Fitting a minibinder to an ASCH domain-containing protein

A phenylalanine on a helix stood at the center of the binding site on this target, an ASCH domain-containing protein from Actinomycetes. Histidines, a proline and several charged residues lay around it, and a 63-residue minibinder met this surface with its strands and loops. All structures here were modeled, so every effect on binding is a prediction rather than a measurement.

Target sequence: MDDAMYQPTEEDLEPAGRAAPAAPAATQSLPFHHSYLDAVRTGRKTTTVRLRNTVGTGPVDLVFELDDEMVLPGEVTRVTSKRVGELTDADAVADGFRDLAELQDRLRFHYPRIEATDDATIVHFRLTG

Starting binder sequence: QIEDYKYSMEYKKKGLDILIFIDEDGIIWAIVEGEKVLVHYNDDENAFEFIYKGEEYKLRNKI

Folding the sequences together gives this model.
Amino acid sequence: MDDAMYQPTEEDLEPAGRAAPAAPAATQSLPFHHSYLDAVRTGRKTTTVRLRNTVGTGPVDLVFELDDEMVLPGEVTRVTSKRVGELTDADAVADGFRDLAELQDRLRFHYPRIEATDDATIVHFRLTG
Amino acid sequence: QIEDYKYSMEYKKKGLDILIFIDEDGIIWAIVEGEKVLVHYNDDENAFEFIYKGEEYKLRNKI
């Protein structure tokens, strides 16, 4: 492993093509831990809670990190926000969890320095295709 | 046992199964091929980072 210093990991070495497609096709992506694939695929998880959200409404690639990445087509339908301390059991269920306590445990894993005063973005999405 | 930690998840990277967990003291660890490795959390990228057998690993933290 001899790159990845300043750049995201796993960016492969691209051929020195033209700076050719000046833009990615503008399809935004939402990455997920692979354990959430079943919940997303079955419709039990229709939101994701992010402390750093980069997506807005519209088409989105739902990306699940496995040895080979799996991408499902989706659409971000709504983006709302609240303080982490204001999350509820209903928020947890929409996120695919049993209750608020489970969501809080998972958020602490995914954001080890999370605090109740942090701003959380609730990204609502659905599968398409 | 490792599955008793409520703050843990499995990752797959470079053909390895990696378990990331946070212990009672808030220290982040990776289990890789049975070995326990200290993990650094990269706040800017929301990633778990560690070195194992001379290679750098970065696991993006995604809910």

Each candidate was made from the incumbent, the best design up to that point, and compared with it.

The first candidate combined Met9 to Leu with Arg60 to Lys. Met9, on the binder's first strand, lay against the target's His33, Arg106 and Phe109, while Arg60, on the seventh, had no lasting contact with the target. Predicted binding was weaker. The candidate could not be placed reliably on the target, and the pairing obscured which swap was responsible.

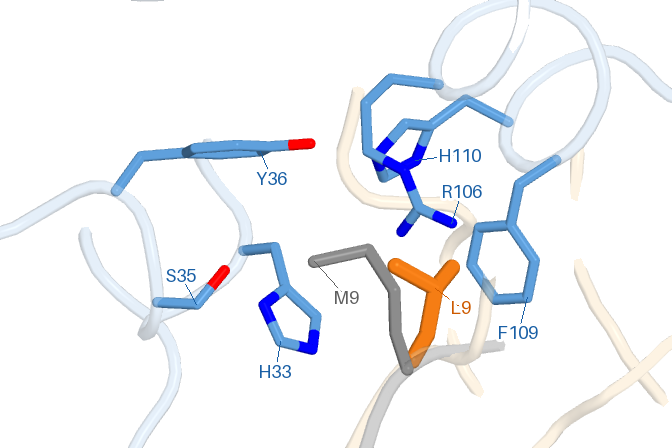
Met9 to Leu is overlaid on the earlier pose, with the old side chain gray, the new one orange and target residues, including His33, Arg106 and Phe109, blue. Dashes in these pictures mark polar contacts in a single prediction; a bond that most other predictions lack is treated as absent in the text.

The second candidate carried Met9 to Leu alone, changing the same contact with the target's His33, Arg106 and Phe109. It too gave a predicted loss and an uncertain placement, so this swap was enough to do harm. Leucine is similar in size to methionine but branched, and the space probably suited a slender, flexible chain.

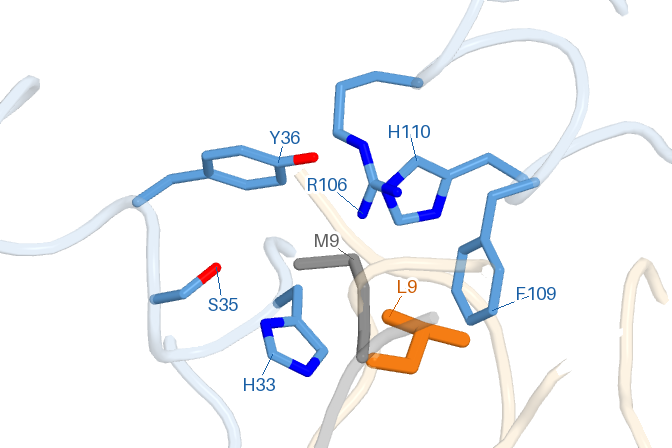
Met9 to Leu is overlaid on the earlier pose near target His33, Tyr36, Arg106 and Phe109.

Asn61 to Leu altered a binder loop residue that rested on the target's His110 and hydrogen-bonded to its side chain and to the backbone of Phe109 and His110. The swap was computed to be unfavorable. No dependable pose emerged, but a leucine side chain cannot form those bonds, which was the likely cost.

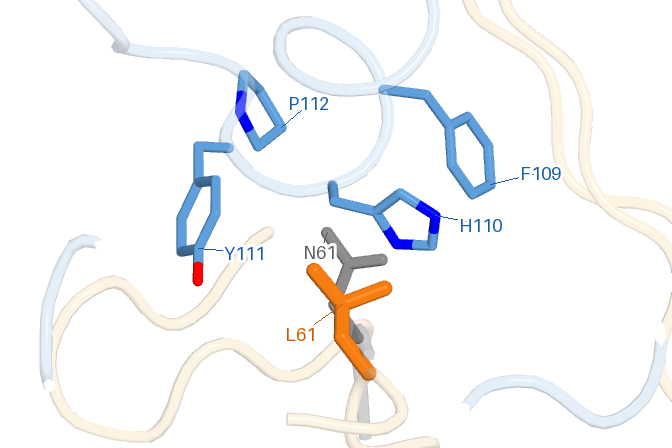
Asn61 to Leu is overlaid on the earlier pose near target Phe109 and His110.

Asp43 to Lys came together with Glu55 to Lys. The binder's Asp43, in a loop, formed a salt bridge with the target's Arg113 and a backbone hydrogen bond to Arg52; Glu55, on the seventh strand, had no consistent partner. This candidate was expected to be a weaker binder, and its position was unresolved. Repulsion between Lys43 and the arginines was plausible, although neither swap was tested alone.

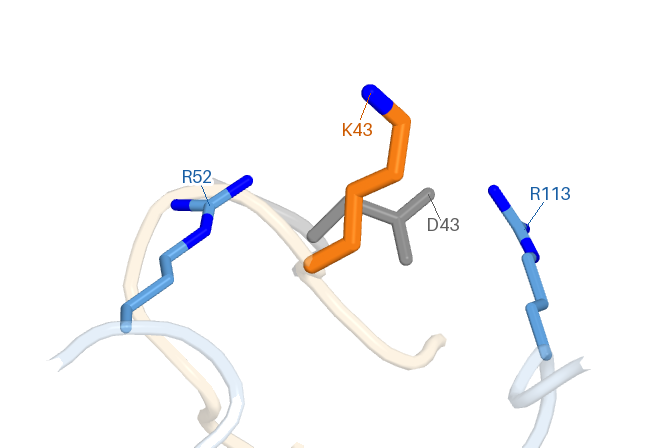
Asp43 to Lys is overlaid on the earlier pose near target Arg52 and Arg113.

Lys12 to Asp reversed a charge on the binder's first strand, where the lysine lay against the target's Asp67. The result was a predicted loss. The new contacts could not be established, but two neighboring carboxylates would probably repel each other.

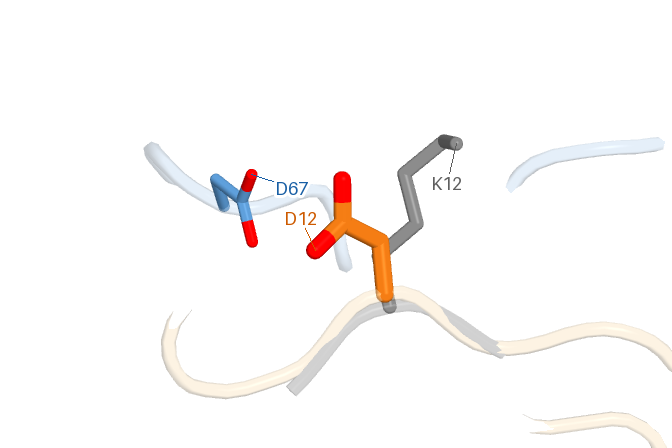
Lys12 to Asp is overlaid on the earlier pose near target Asp67.

The next candidate joined Ile22 to Val with Asn61 to Asp. Ile22, on the binder's second strand, touched the target's Phe109 and Pro112, and Asn61 hydrogen-bonded to Phe109 and His110. Predicted binding was weaker, with no clear arrangement for the complex. Valine has one carbon fewer than isoleucine, and aspartate lacks asparagine's side-chain hydrogen-bond donor, so either swap could have contributed.

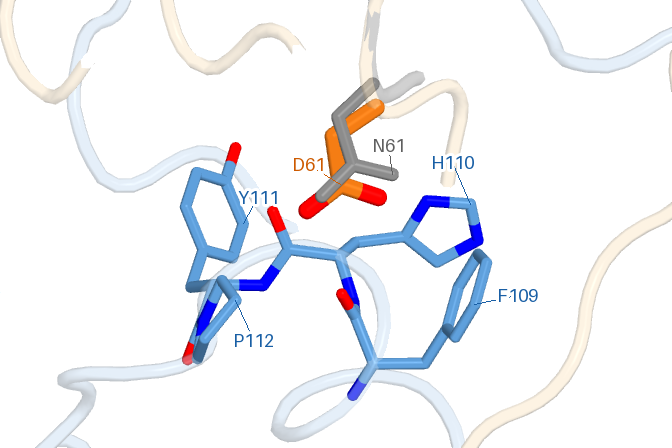
Asn61 to Asp is overlaid on the earlier pose near target Phe109, His110 and Pro112.

Ile20 to Phe enlarged another second-strand residue that touched the target's Phe109. Predicted binding was essentially unchanged, and the starting design remained the incumbent. The new ring also rested on Phe109, apparently offering no more than the isoleucine had.

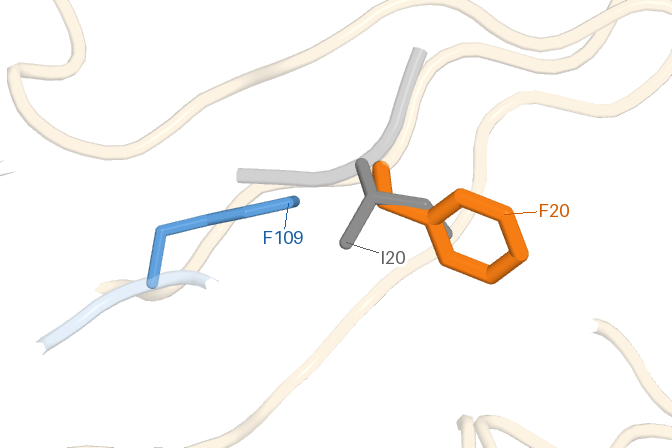
Ile20 to Phe is shown beside target Phe109.

Lys12 to Arg changed the binder side chain lying against the target's Asp67. This gave a predicted gain, and the candidate became the incumbent. Arg12 kept the contact and added a salt bridge to Asp67, although the binder's Asn61 lost its hydrogen bond to the Phe109 backbone. Arginine's longer reach and broad guanidinium group probably paired more readily with the carboxylate.

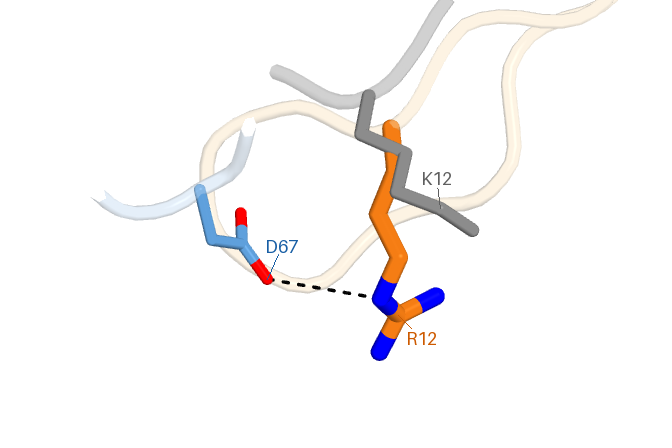
Lys12 to Arg is shown beside target Asp67.

Ser8 to Gly removed a small first-strand side chain that only grazed the target's Arg106 and Phe109. The swap was computed to be unfavorable, and the modeled placement was doubtful. Such light contacts did not explain the loss; glycine's flexibility may have loosened the strand.

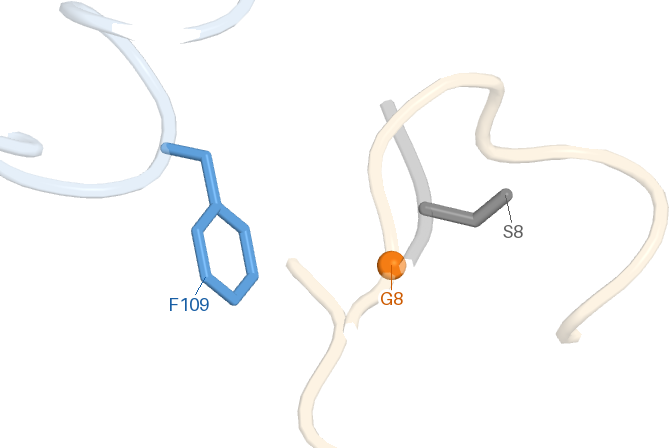
Ser8 to Gly is shown near target Phe109.

Ile22 to Val was then tried alone, shortening a binder side chain that leaned on the target's Phe109 in the incumbent. The candidate was expected to be a weaker binder. Its contacts were uncertain, but the result suggested that isoleucine's extra carbon helped fill the space beside the ring.

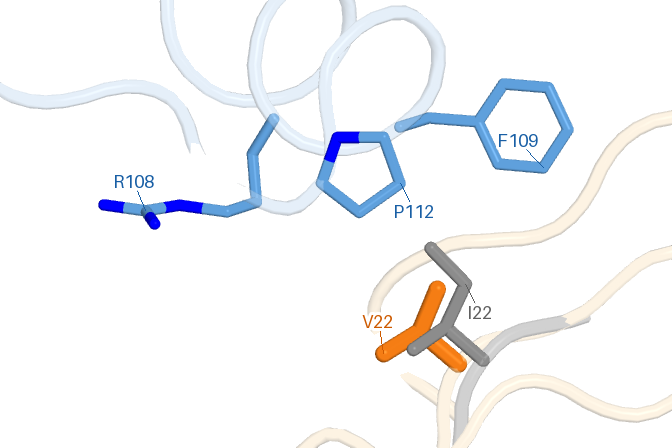
Ile22 to Val is shown with target Arg108, Phe109 and Pro112.

Tyr11 to Asn replaced a ring on the binder's first strand that lay against the target's His33 and Phe109. A large predicted loss followed, and the complex had no trustworthy pose. A short, polar amide presumably could not cover the surface that the tyrosine had.

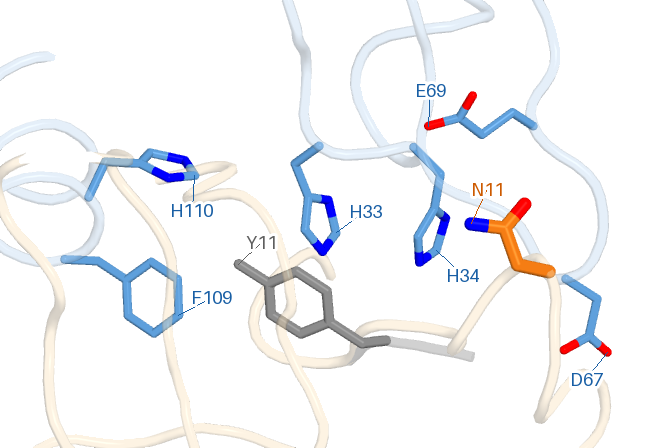
Tyr11 to Asn is overlaid on the earlier pose near target His33, His34 and Phe109.

Tyr11 to Leu put a nonpolar side chain in place of the same ring beside the target's His33 and Phe109. Predicted binding was again far weaker, and the placement again unclear. Hydrophobic character alone seemed insufficient, and the two results together pointed to a need for a flat aromatic face.

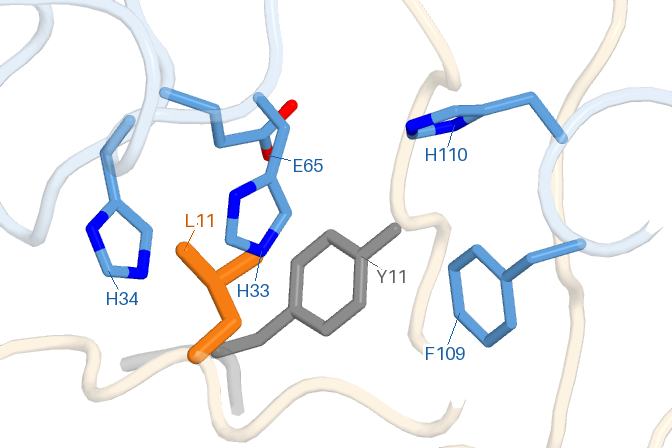
Tyr11 to Leu is overlaid on the earlier pose near target His33, His34 and Phe109.

Lys62 to Asp reversed a charge in the binder's C-terminal loop. The lysine touched the target's Pro31 and Arg50, and its backbone hydrogen-bonded to that of His33. The predicted gain was large, making this candidate, with Arg12 and Asp62, the incumbent.

Asp62 kept the backbone bond and lay against Pro31 and Phe32. Elsewhere, the binder's Asp43 gained a salt bridge with Arg52, while Asn61 recovered its bond to the Phe109 backbone and added one from its own backbone to His110. In exchange, the binder's Tyr41 lost its hydrogen bond to the His110 backbone, and Ile63 lost contact with Lys45 and Arg106. Removing a positive charge beside Arg50 probably relieved repulsion and let the loop settle differently.

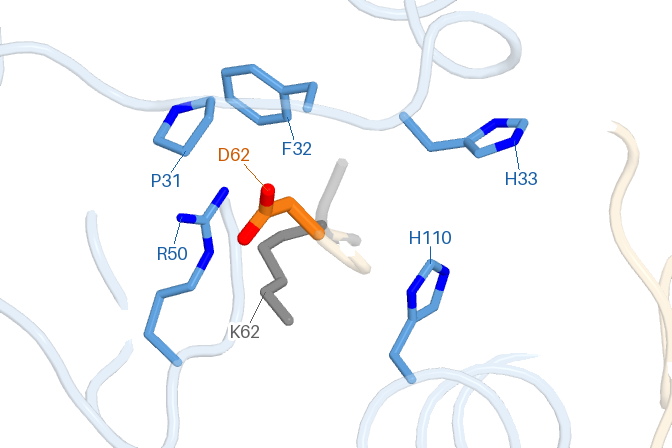
Lys62 to Asp is shown with target Pro31, Phe32, His33 and Arg50.

Arg12 to Pro was paired with Ile20 to Arg. In the incumbent, Arg12 formed the salt bridge with the target's Asp67, and Ile20 touched Phe109. The pair was computed to be unfavorable. Pro12 touched His34 and made a backbone hydrogen bond with Asp67, but the salt bridge was gone. Arg20 lay on Phe109 and bonded to its backbone, while the binder's Asn61 lost its bond to that backbone and Phe48 shifted from Phe109 to Pro112. Either the missing charge pair or the rearrangement around Phe109 could have outweighed the new contacts.

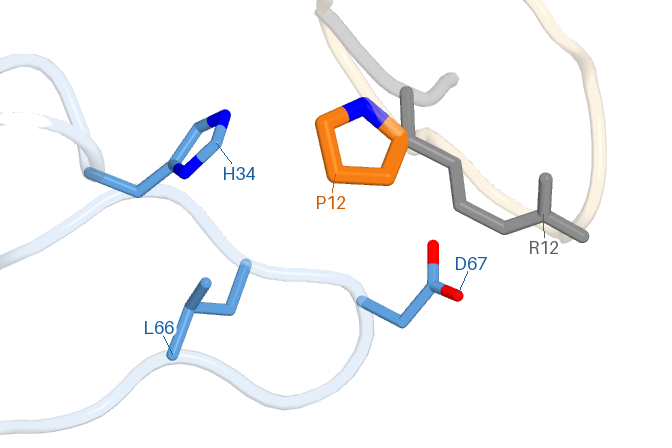
Arg12 to Pro is shown with target His34, Leu66 and Asp67.

Another candidate combined Tyr11 to Phe with Asp43 to Glu. The binder's Tyr11 at this stage touched the target's His33, while Asp43 lay against Arg113 and held Arg52 through a salt bridge and a backbone hydrogen bond. Predicted binding was stronger, and both swaps passed into the incumbent.

Phe11 reached both His33 and Phe109. Glu43 formed a salt bridge with Arg113, and the binder's neighboring Asp44 took over the one with Arg52, although Lys14 lost a backbone bond to the target's Asp67. The tyrosine hydroxyl appeared dispensable, and the longer acid may have let each arginine find its own partner. Neither swap could be credited separately.

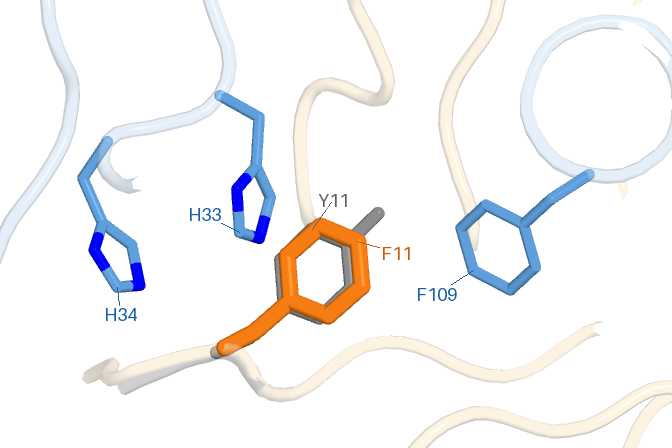
Tyr11 to Phe is shown with target His33, His34 and Phe109.

Met9 to Val came with Asn46 to Met. The binder's Met9 was by then nestled among the target's His33, Tyr36, Arg106, Phe109 and His110, and Asn46, on the sixth strand, touched Tyr111. This candidate was expected to be a much weaker binder. Met46 still touched Tyr111, but Val9 reached only His33. The binder's Phe11 and Ile20 also came away from Phe109, although Tyr7 gained contact with it. An underfilled pocket at position 9 was the likelier cause, though a cost from Met46 could not be excluded.

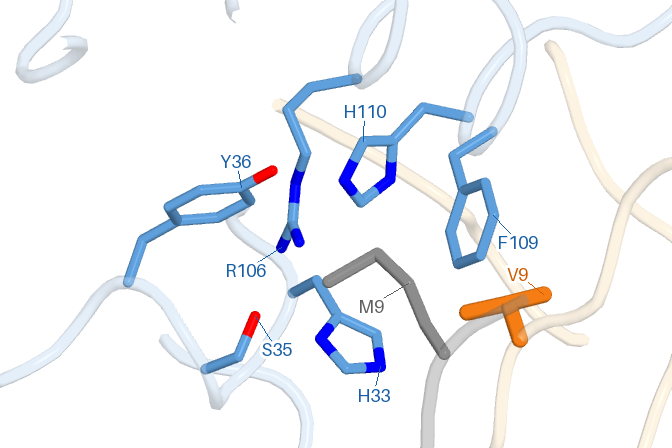
Met9 to Val is shown among target His33, Tyr36, Arg106, Phe109 and His110.

Arg12 to Glu and Asn61 to Asp were made together. The binder's Arg12 had paired with the target's Asp67, and Asn61 had touched and hydrogen-bonded to Phe109 and His110. The predicted loss was large, and no reliable geometry was obtained. Glu12 probably repelled Asp67, while Asp61 gave up a hydrogen-bond donor, but their shares of the loss were unknown.

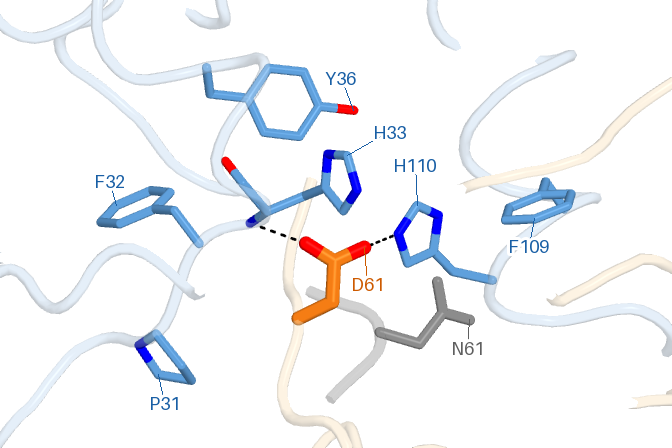
Asn61 to Asp is shown with target His33, Phe109 and His110.

The best design overall carried Tyr11 to Phe, Lys12 to Arg, Asp43 to Glu and Lys62 to Asp. It was expected to be a far stronger binder than the starting design, and its interface was modeled with confidence.

Final binder sequence: QIEDYKYSMEFRKKGLDILIFIDEDGIIWAIVEGEKVLVHYNEDENAFEFIYKGEEYKLRNDI

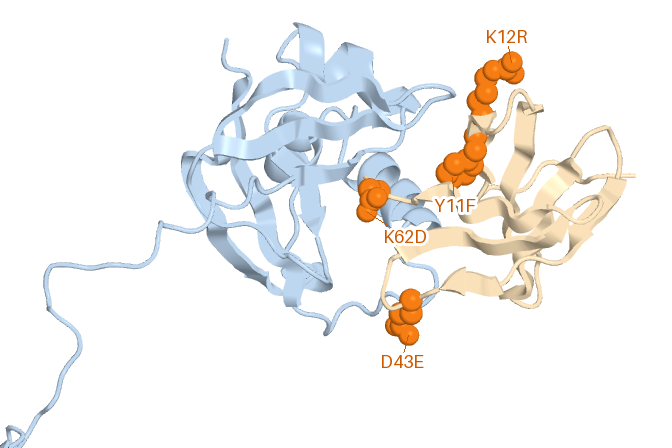
The whole final complex is shown with the target pale blue, the binder pale orange and the side chains that differ from the start as orange spheres.

The predictions favored a binder that surrounded the target's Phe109 with closely fitting nonpolar side chains: methionine at position 9, an aromatic ring at 11 and isoleucine at 22, with either isoleucine or phenylalanine at 20. Beside this cluster they favored asparagine at 61, hydrogen-bonding to the target's Phe109 and His110, and serine over glycine at 8.

Around that center, the preferred charges complemented the target's: arginine at binder position 12 facing Asp67, aspartate in place of the lysine at 62 that had touched Arg50, and, on less direct evidence, acids at 43 and 44 facing Arg113 and Arg52. The predictions argued against a branched side chain at 9, removing the ring at 11, shortening 22, giving up the amide at 61, and setting like charges opposite each other across the interface.